Client: The target is archaeal large ribosomal subunit protein eL30: MIDLGRALKSAMTTGKVVFGVEQTEKMIRNGEAKLVIVAKNCPSDFVSSKGHGVPVYQFDGTNMELGALCGKPFSVSSIAVIDKGASNILSLG

The starting minibinder is: MRVEIDKVGEGKFRVRVFDEDRLIETFIADLEKKTLLTIQQDPNYGPLGPYAPVKSKEHFANIVKEYLMTEGFGDEEAEKIVNKIRNQ

Structure prediction before any mutation:
């Protein structure tokens, strides 16, 4: 069990992540995404599904809570992890 | 997706974002108090609180631009939209 907030902050500062369903979908389709994190109310069936082949972790919270966890003052429905950096975030998948 | 930007008072702005005709997110900035309230219009849960800081009109515009890009707007398209904030 990992602290998602700490893992995300580490991935954001030492690795690479993207925010939002459109950017997540792009990274899934181009093969760059290593893990997808989705809020409970993510509006994208494609991003939320396991059919695209990238591990999907469902965050136990809303897109507003996920945004707050990432330090954003707006909703974030999904995150794609491109490079874990120093984080242990890929252990979620 | 469409965006409505309203100046609702001196230094006070409301940005409403619609998916088709459904309101999905509202930003309310008060630049005198330097506060931002973001309201999620999802029927399954209420808005995020508490308020977040916003330092200036430019800072608010950049917050809104970042949100629009996460929702699929291109950089140039998002910039055109938020220039409406800057021009008021």
């Amino acid at each position: 069990m990992i602290d998602l907030g700490r893992a995300l902050k580490s991935a954001m500062t030492t690795g690479k992540v993207v925010f939002g369903v459109e950017q997540t979908e792009k990274m899934i389709r181009n093969g760059e995404a290593k893990l997808v994190i989705v809020a409970k109310n993510c509006p994208s069936d494609f991003v939320s599904s396991k059919g695209h082949g990238v591990p999907v972790y469902q965050f136990d919270g809303t897109n507003m809570e996920l945004g707050a966890l990432c330090g954003k003052p707006f909703s974030v429905s999904s995150i794609a992890v491109i490079d874990k950096g120093a984080s242990n975030i890929l252990s979620l998948g | 997706m469409r965006v409505e930007i309203d100046k609702v008072g001196e230094g006070k702005f409301r940005v409403r974002v619609f998916d088709e005709d459904r309101l999905i997110e509202t930003f309310i900035a008060d630049l005198e108090k330097k506060t931002l309230l973001t309201i999620q219009q999802d029927p399954n849960y209420g808005p995020l609180g508490p308020y977040a800081p916003v330092k200036s009109k430019e800072h608010f515009a950049n917050i809104v631009k970042e949100y629009l890009m996460t929702e699929g707007f291109g950089d140039e398209e998002a910039e055109k939209i938020v220039n409406k904030i800057r021009n008021q």

Consultant: All structures and binding outcomes here are computed predictions, not experimental measurements.

Client: What do the binder mutations D42->Q, in a loop, and I63->M, in helix 1, do?

Consultant: They are expected to hurt. In the starting design, D42 hydrogen-bonds to target N41 and I63 rests against target P73. The variant has no reliable predicted placement, so neither mutation can be singled out.

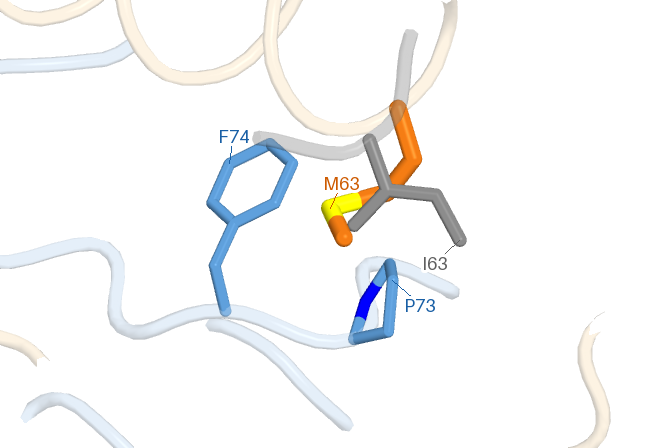
Binder I63->M near target P73 and F74, with the old side chain gray, the new one orange and target residues blue. The close-ups each come from a single predicted structure, whose polar contacts are dashed; the text counts only contacts that most of the models share.

Client: Back on the starting design, what about I28->V in strand 3 and L48->S in strand 5?

Consultant: No real change is expected, and they are not kept. Position 28 makes no lasting target contact, and 48 only grazes target M64 as either leucine or serine, so there is probably little to lose.

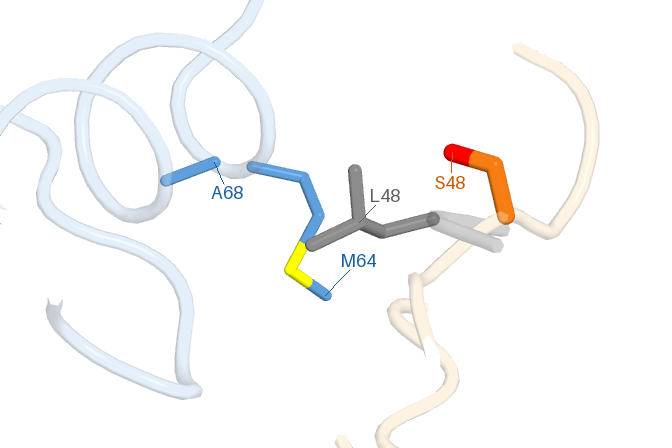
Binder L48->S near target M64 and A68.

Client: And T70->S with E71->Q, both in helix 1?

Consultant: This step is predicted to be neutral and is set aside. T70 lies against target F19 and F74; serine, a methyl group smaller, keeps only F19. Position 71 just brushes target E22, whether charged or not.

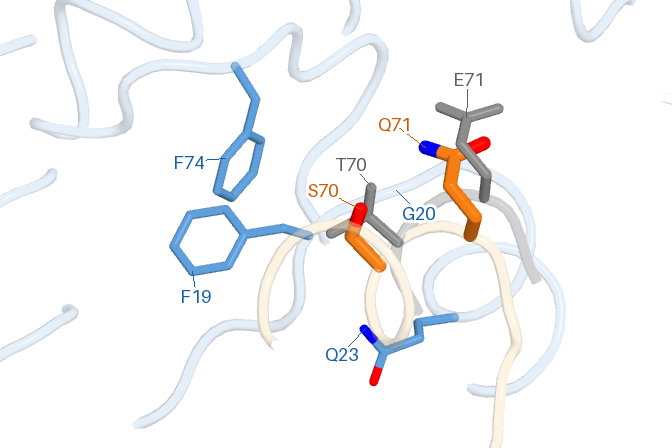
Binder T70->S and E71->Q with target F19, G20, Q23 and F74.

Client: How about L48->K in strand 5 and Y67->F in helix 1?

Consultant: They should make little difference, so the starting design stays. K48 loses the faint touch on target M64, and binder D42 loses its hydrogen bond to target N41. F67 still meets target F74, suggesting that the tyrosine's hydroxyl is dispensable.

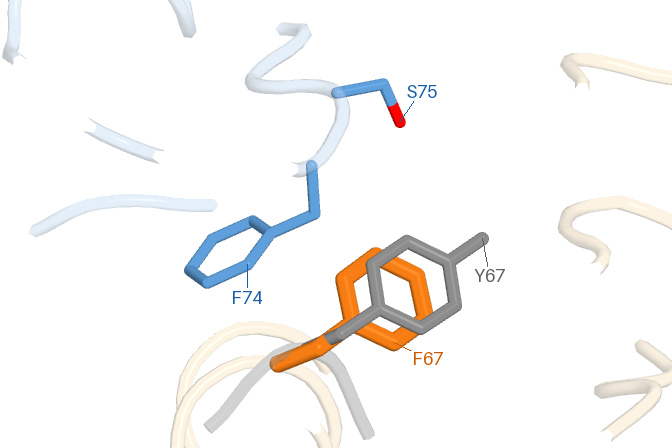
Binder Y67->F beside target F74 and S75.

Client: What if the loop takes D42->T and Y45->H?

Consultant: That is expected to hurt. D42 hydrogen-bonds to target N41, while Y45 covers target N41 and T62. A smaller, more polar ring may cover that patch less well, but the new complex is too uncertain to show it.

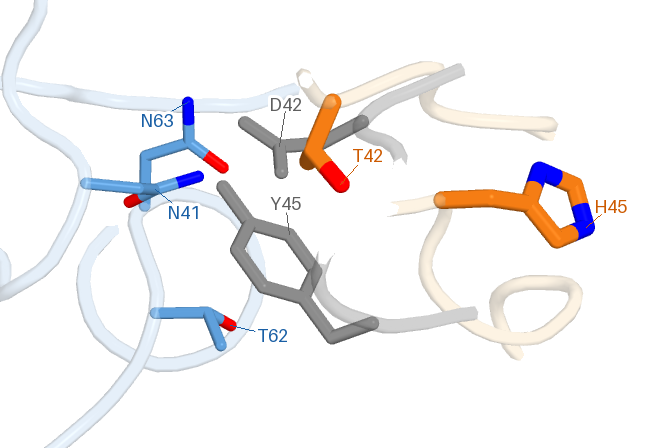
Binder Y45->H and D42->T, overlaid on the earlier design's pose, near target N41, T62 and N63.

Client: What about E66->D and E71->Y in helix 1?

Consultant: Expect these to hurt. E66 forms a salt bridge with target K72 and lies against both it and target F74, whereas E71 hardly reaches target E22. The variant's contacts are uncertain. Aspartate keeps the charge but may be too short, or the tyrosine too bulky.

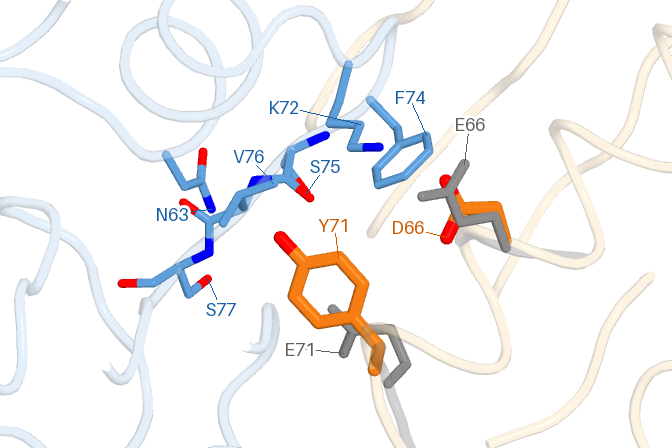
Binder E71->Y and E66->D, overlaid on the earlier design's pose, with target N63, K72, F74 and S75.

Client: And F18->Y in strand 2 with E66->N in helix 1?

Consultant: This pair is expected to hurt badly, and no dependable binding arrangement emerges. F18 has no stable target contact, so I suspect the loss of E66's charge and reach toward target K72, though Y18 could disturb the binder's fold.

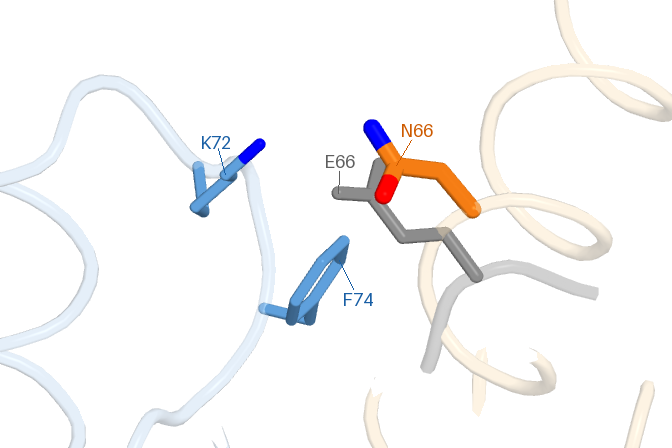
Binder E66->N beside target K72 and F74.

Client: What happens with L48->I in strand 5 and I63->F in helix 1?

Consultant: The step is predicted to hurt. L48 only skims target M64, while I63 sits against target P73. A phenyl ring may crowd that spot, but the variant cannot be placed well enough to tell.

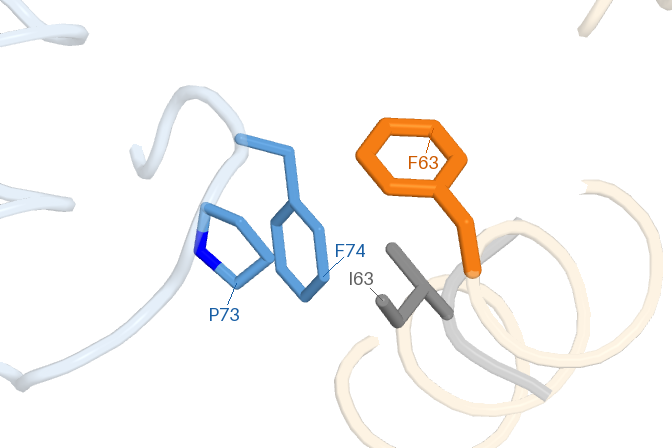
Binder I63->F near target P73 and F74.

Client: Suppose F27->I in strand 3 comes with E66->M and E71->A in helix 1?

Consultant: Together they are expected to hurt a great deal. F27 and E66 both touch target F74, and E71 is marginal. The new contacts are unresolved, but losing both an aromatic neighbor for that ring and the salt bridge to target K72 is a plausible cause.

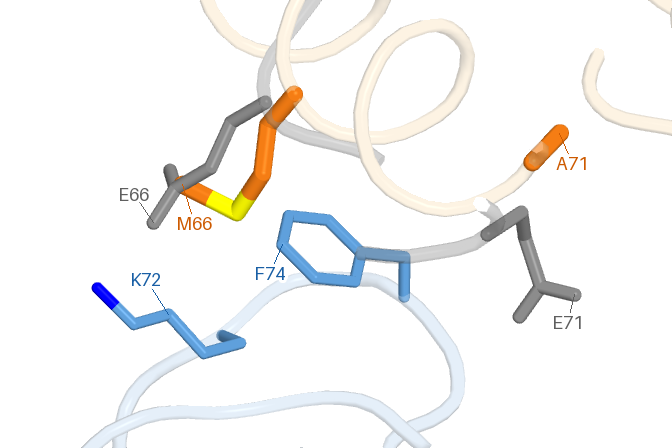
Binder E66->M and E71->A, overlaid on the earlier design's pose, by target K72 and F74.

Client: What about E25->A in strand 3, with G49->E and P50->M in strand 5?

Consultant: These are expected to help, and all three enter the best design so far. P50 has no lasting target contact, but M50 reaches target M64, P73 and F74. A flexible, nonpolar side chain suits that greasy patch and may drive the gain, although this step does not isolate it. E49 merely grazes target M64.

A25 gives up the hydrogen bonds to target S75. Binder Q40 takes them over, leaving target N63 and M64, and binder T38 also loses touch with M64.

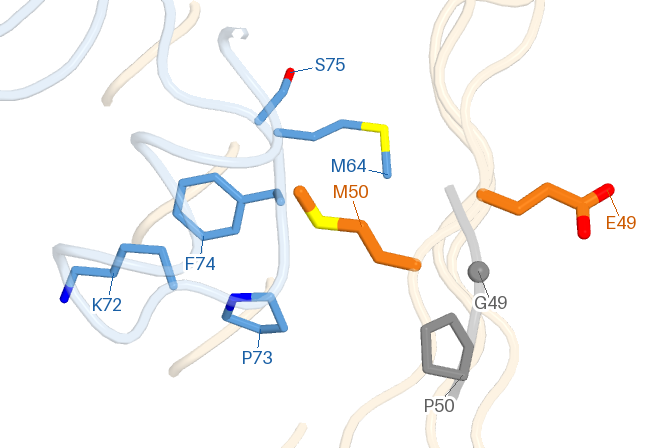
Binder P50->M and G49->E, with the old binder overlaid on the new pose, near target M64, P73 and F74.

Client: From that design, what do L48->Y in strand 5 and T70->F in helix 1 do?

Consultant: They are predicted to hurt severely. L48 now rests on target M64, and T70 fits against target F19, G20 and F74. Large rings may not fit in these occupied places, though there is no trustworthy pose to confirm a clash.

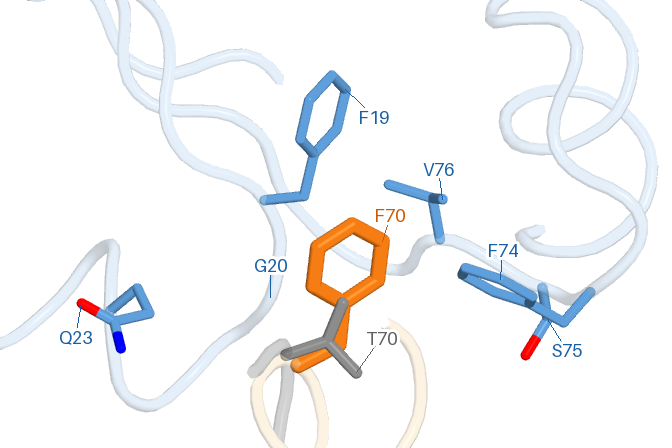
Binder T70->F among target F19, G20, Q23 and F74.

Client: And Y45->F in the loop with M69->G in helix 1?

Consultant: Those are expected to hurt, for reasons the contacts don't reveal. Position 45 still touches target N41, and the backbone at 69 still hydrogen-bonds to target Q23. Glycine may destabilize the helix, or the lost hydroxyl may matter.

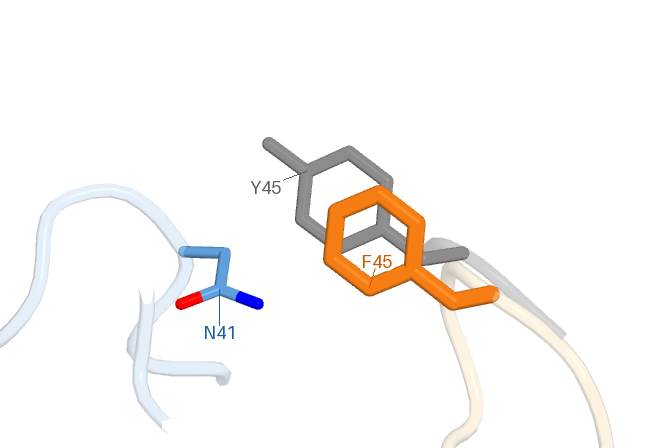
Binder Y45->F beside target N41.

Client: What about E20->G in a loop, plus A25->E, restoring strand 3's glutamate?

Consultant: This is expected to help, and both are carried forward. Position 20 stays off the target, while E25 regains hydrogen bonds to the backbone and side chain of target S75, which alanine's methyl cannot make. Binder Q40 trades its bond to that backbone for one to target N63. Binder L48 and E66 also gain packing against target T62 and K72, respectively. The restored polar network is the likelier explanation, but G20 may contribute.

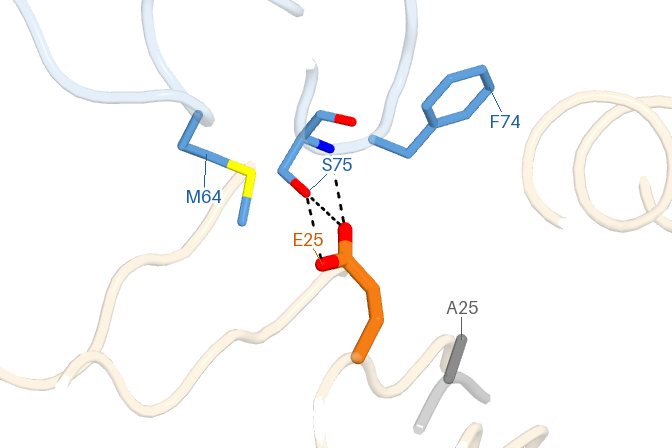
Binder A25->E with target M64, F74 and S75.

Client: How do E66->Y and Y67->V in helix 1 fare?

Consultant: They are likely to hurt. Y66 still lies against target K72 and F74 but cannot form the salt bridge. V67 still touches target F74, yet binder T38 and T70 lose that ring. A new contact between binder A52 and target P73 apparently does not compensate.

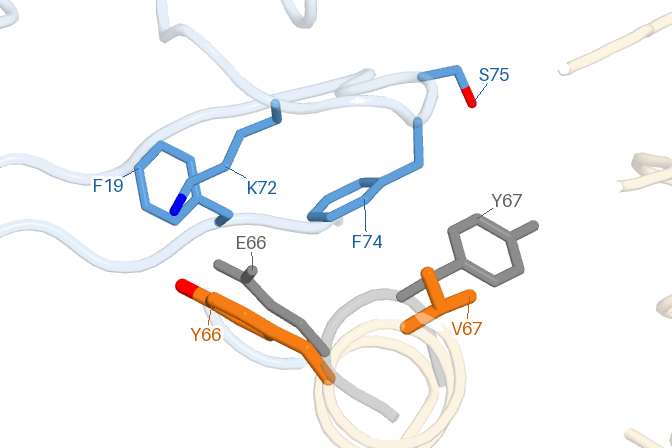
Binder E66->Y and Y67->V with target F19, K72, F74 and S75.

Client: And binder Q41->N in strand 4, with Q88->N at the C-terminus?

Consultant: The pair is expected to help and joins the best design so far. Each amide side chain shortens by one carbon, but neither engages the target consistently before or after, so the contacts leave the gain unexplained.

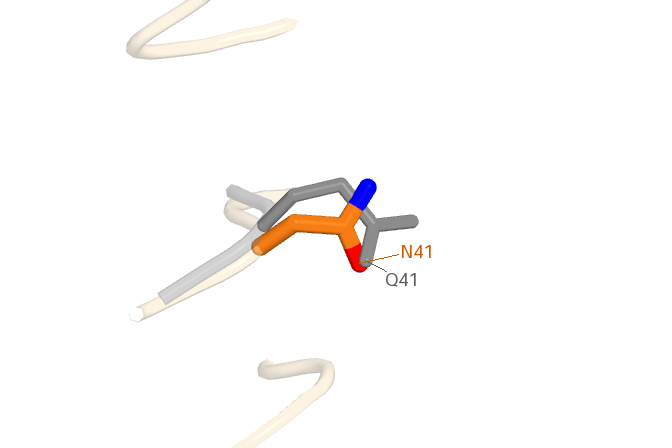
Binder Q41->N, with no target residue near enough to draw.

Client: What about Q40->V in strand 4 and L48->S in strand 5?

Consultant: These are expected to hurt. Q40 now hydrogen-bonds to target N41, N63 and S75; valine's side chain cannot, and simply leans on target M64. L48 covers target T62 and M64, whereas serine scarcely reaches M64. Binder T38 and M50 also lose target F74. L48->S appears harmless in the starting design, but here the leucine has more to lose, so either mutation could be responsible.

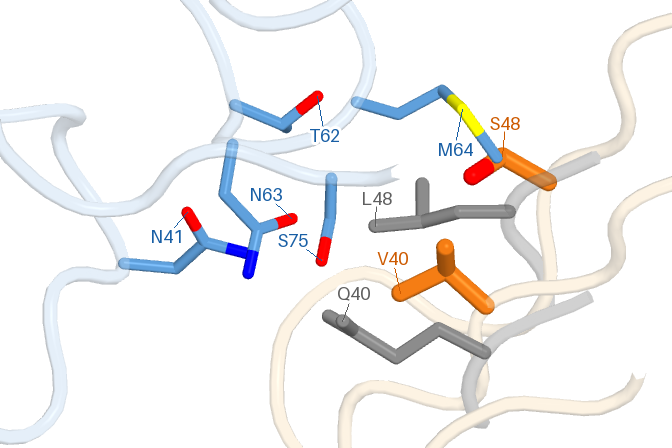
Binder Q40->V and L48->S with target N41, T62, N63, M64 and S75.

Client: What do M50->D in strand 5 and N62->E in helix 1 do?

Consultant: The prediction is that they hurt. M50 spans target M64, A68, P73 and F74, while D50 keeps only M64. Binder Q40 also loses its bonds to target N41 and N63, although it gains packing on target S75, as binder I63 does on target F74. Binder position 62 stays off the interface, so a short, charged side chain on a nonpolar patch is the probable problem.

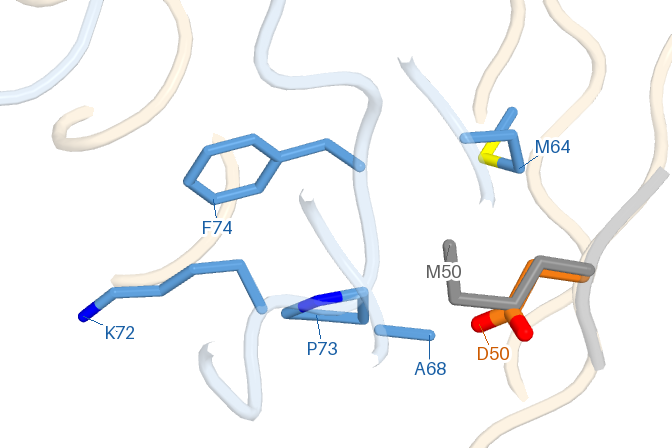
Binder M50->D near target M64, A68, P73 and F74.

Client: Which design comes out best overall?

Consultant: The one carrying E20->G, Q41->N, G49->E, P50->M and Q88->N. It is predicted to bind far better than the start, with a confidently modelled interface: MRVEIDKVGEGKFRVRVFDGDRLIETFIADLEKKTLLTIQNDPNYGPLEMYAPVKSKEHFANIVKEYLMTEGFGDEEAEKIVNKIRNN

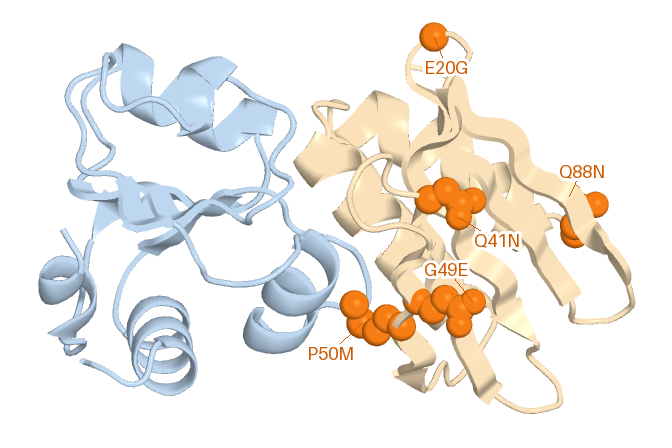
The whole final complex, with the target pale blue, the binder pale orange and side chains that differ from the start as orange spheres.

Client: So what does this target want from a binder?

Consultant: The predictions favor nonpolar cover around target P73 and F74. Binder F27, Y67 and T70 surround the phenyl ring, L36 and I63 meet the proline, and T38 touches the ring while hydrogen-bonding to the proline's backbone. A long hydrophobic side chain at binder 50 extends that cover to target M64 and A68, with L48 alongside on target T62 and M64.

Around this core, they favor polar side chains with reach: glutamate at binder 66 for target K72, glutamate at 25 for target S75, and glutamine at 40 for target N41, N63 and S75. Binder D42 and Y45 hold the edge near target N41.

They disfavor replacing binder E66, putting aspartate at 50 or valine at 40, enlarging 63 or 70, and removing the rings at 27 or 67, while F67 and S70 appear tolerated. Every step combines mutations, so these preferences for single positions remain inferences.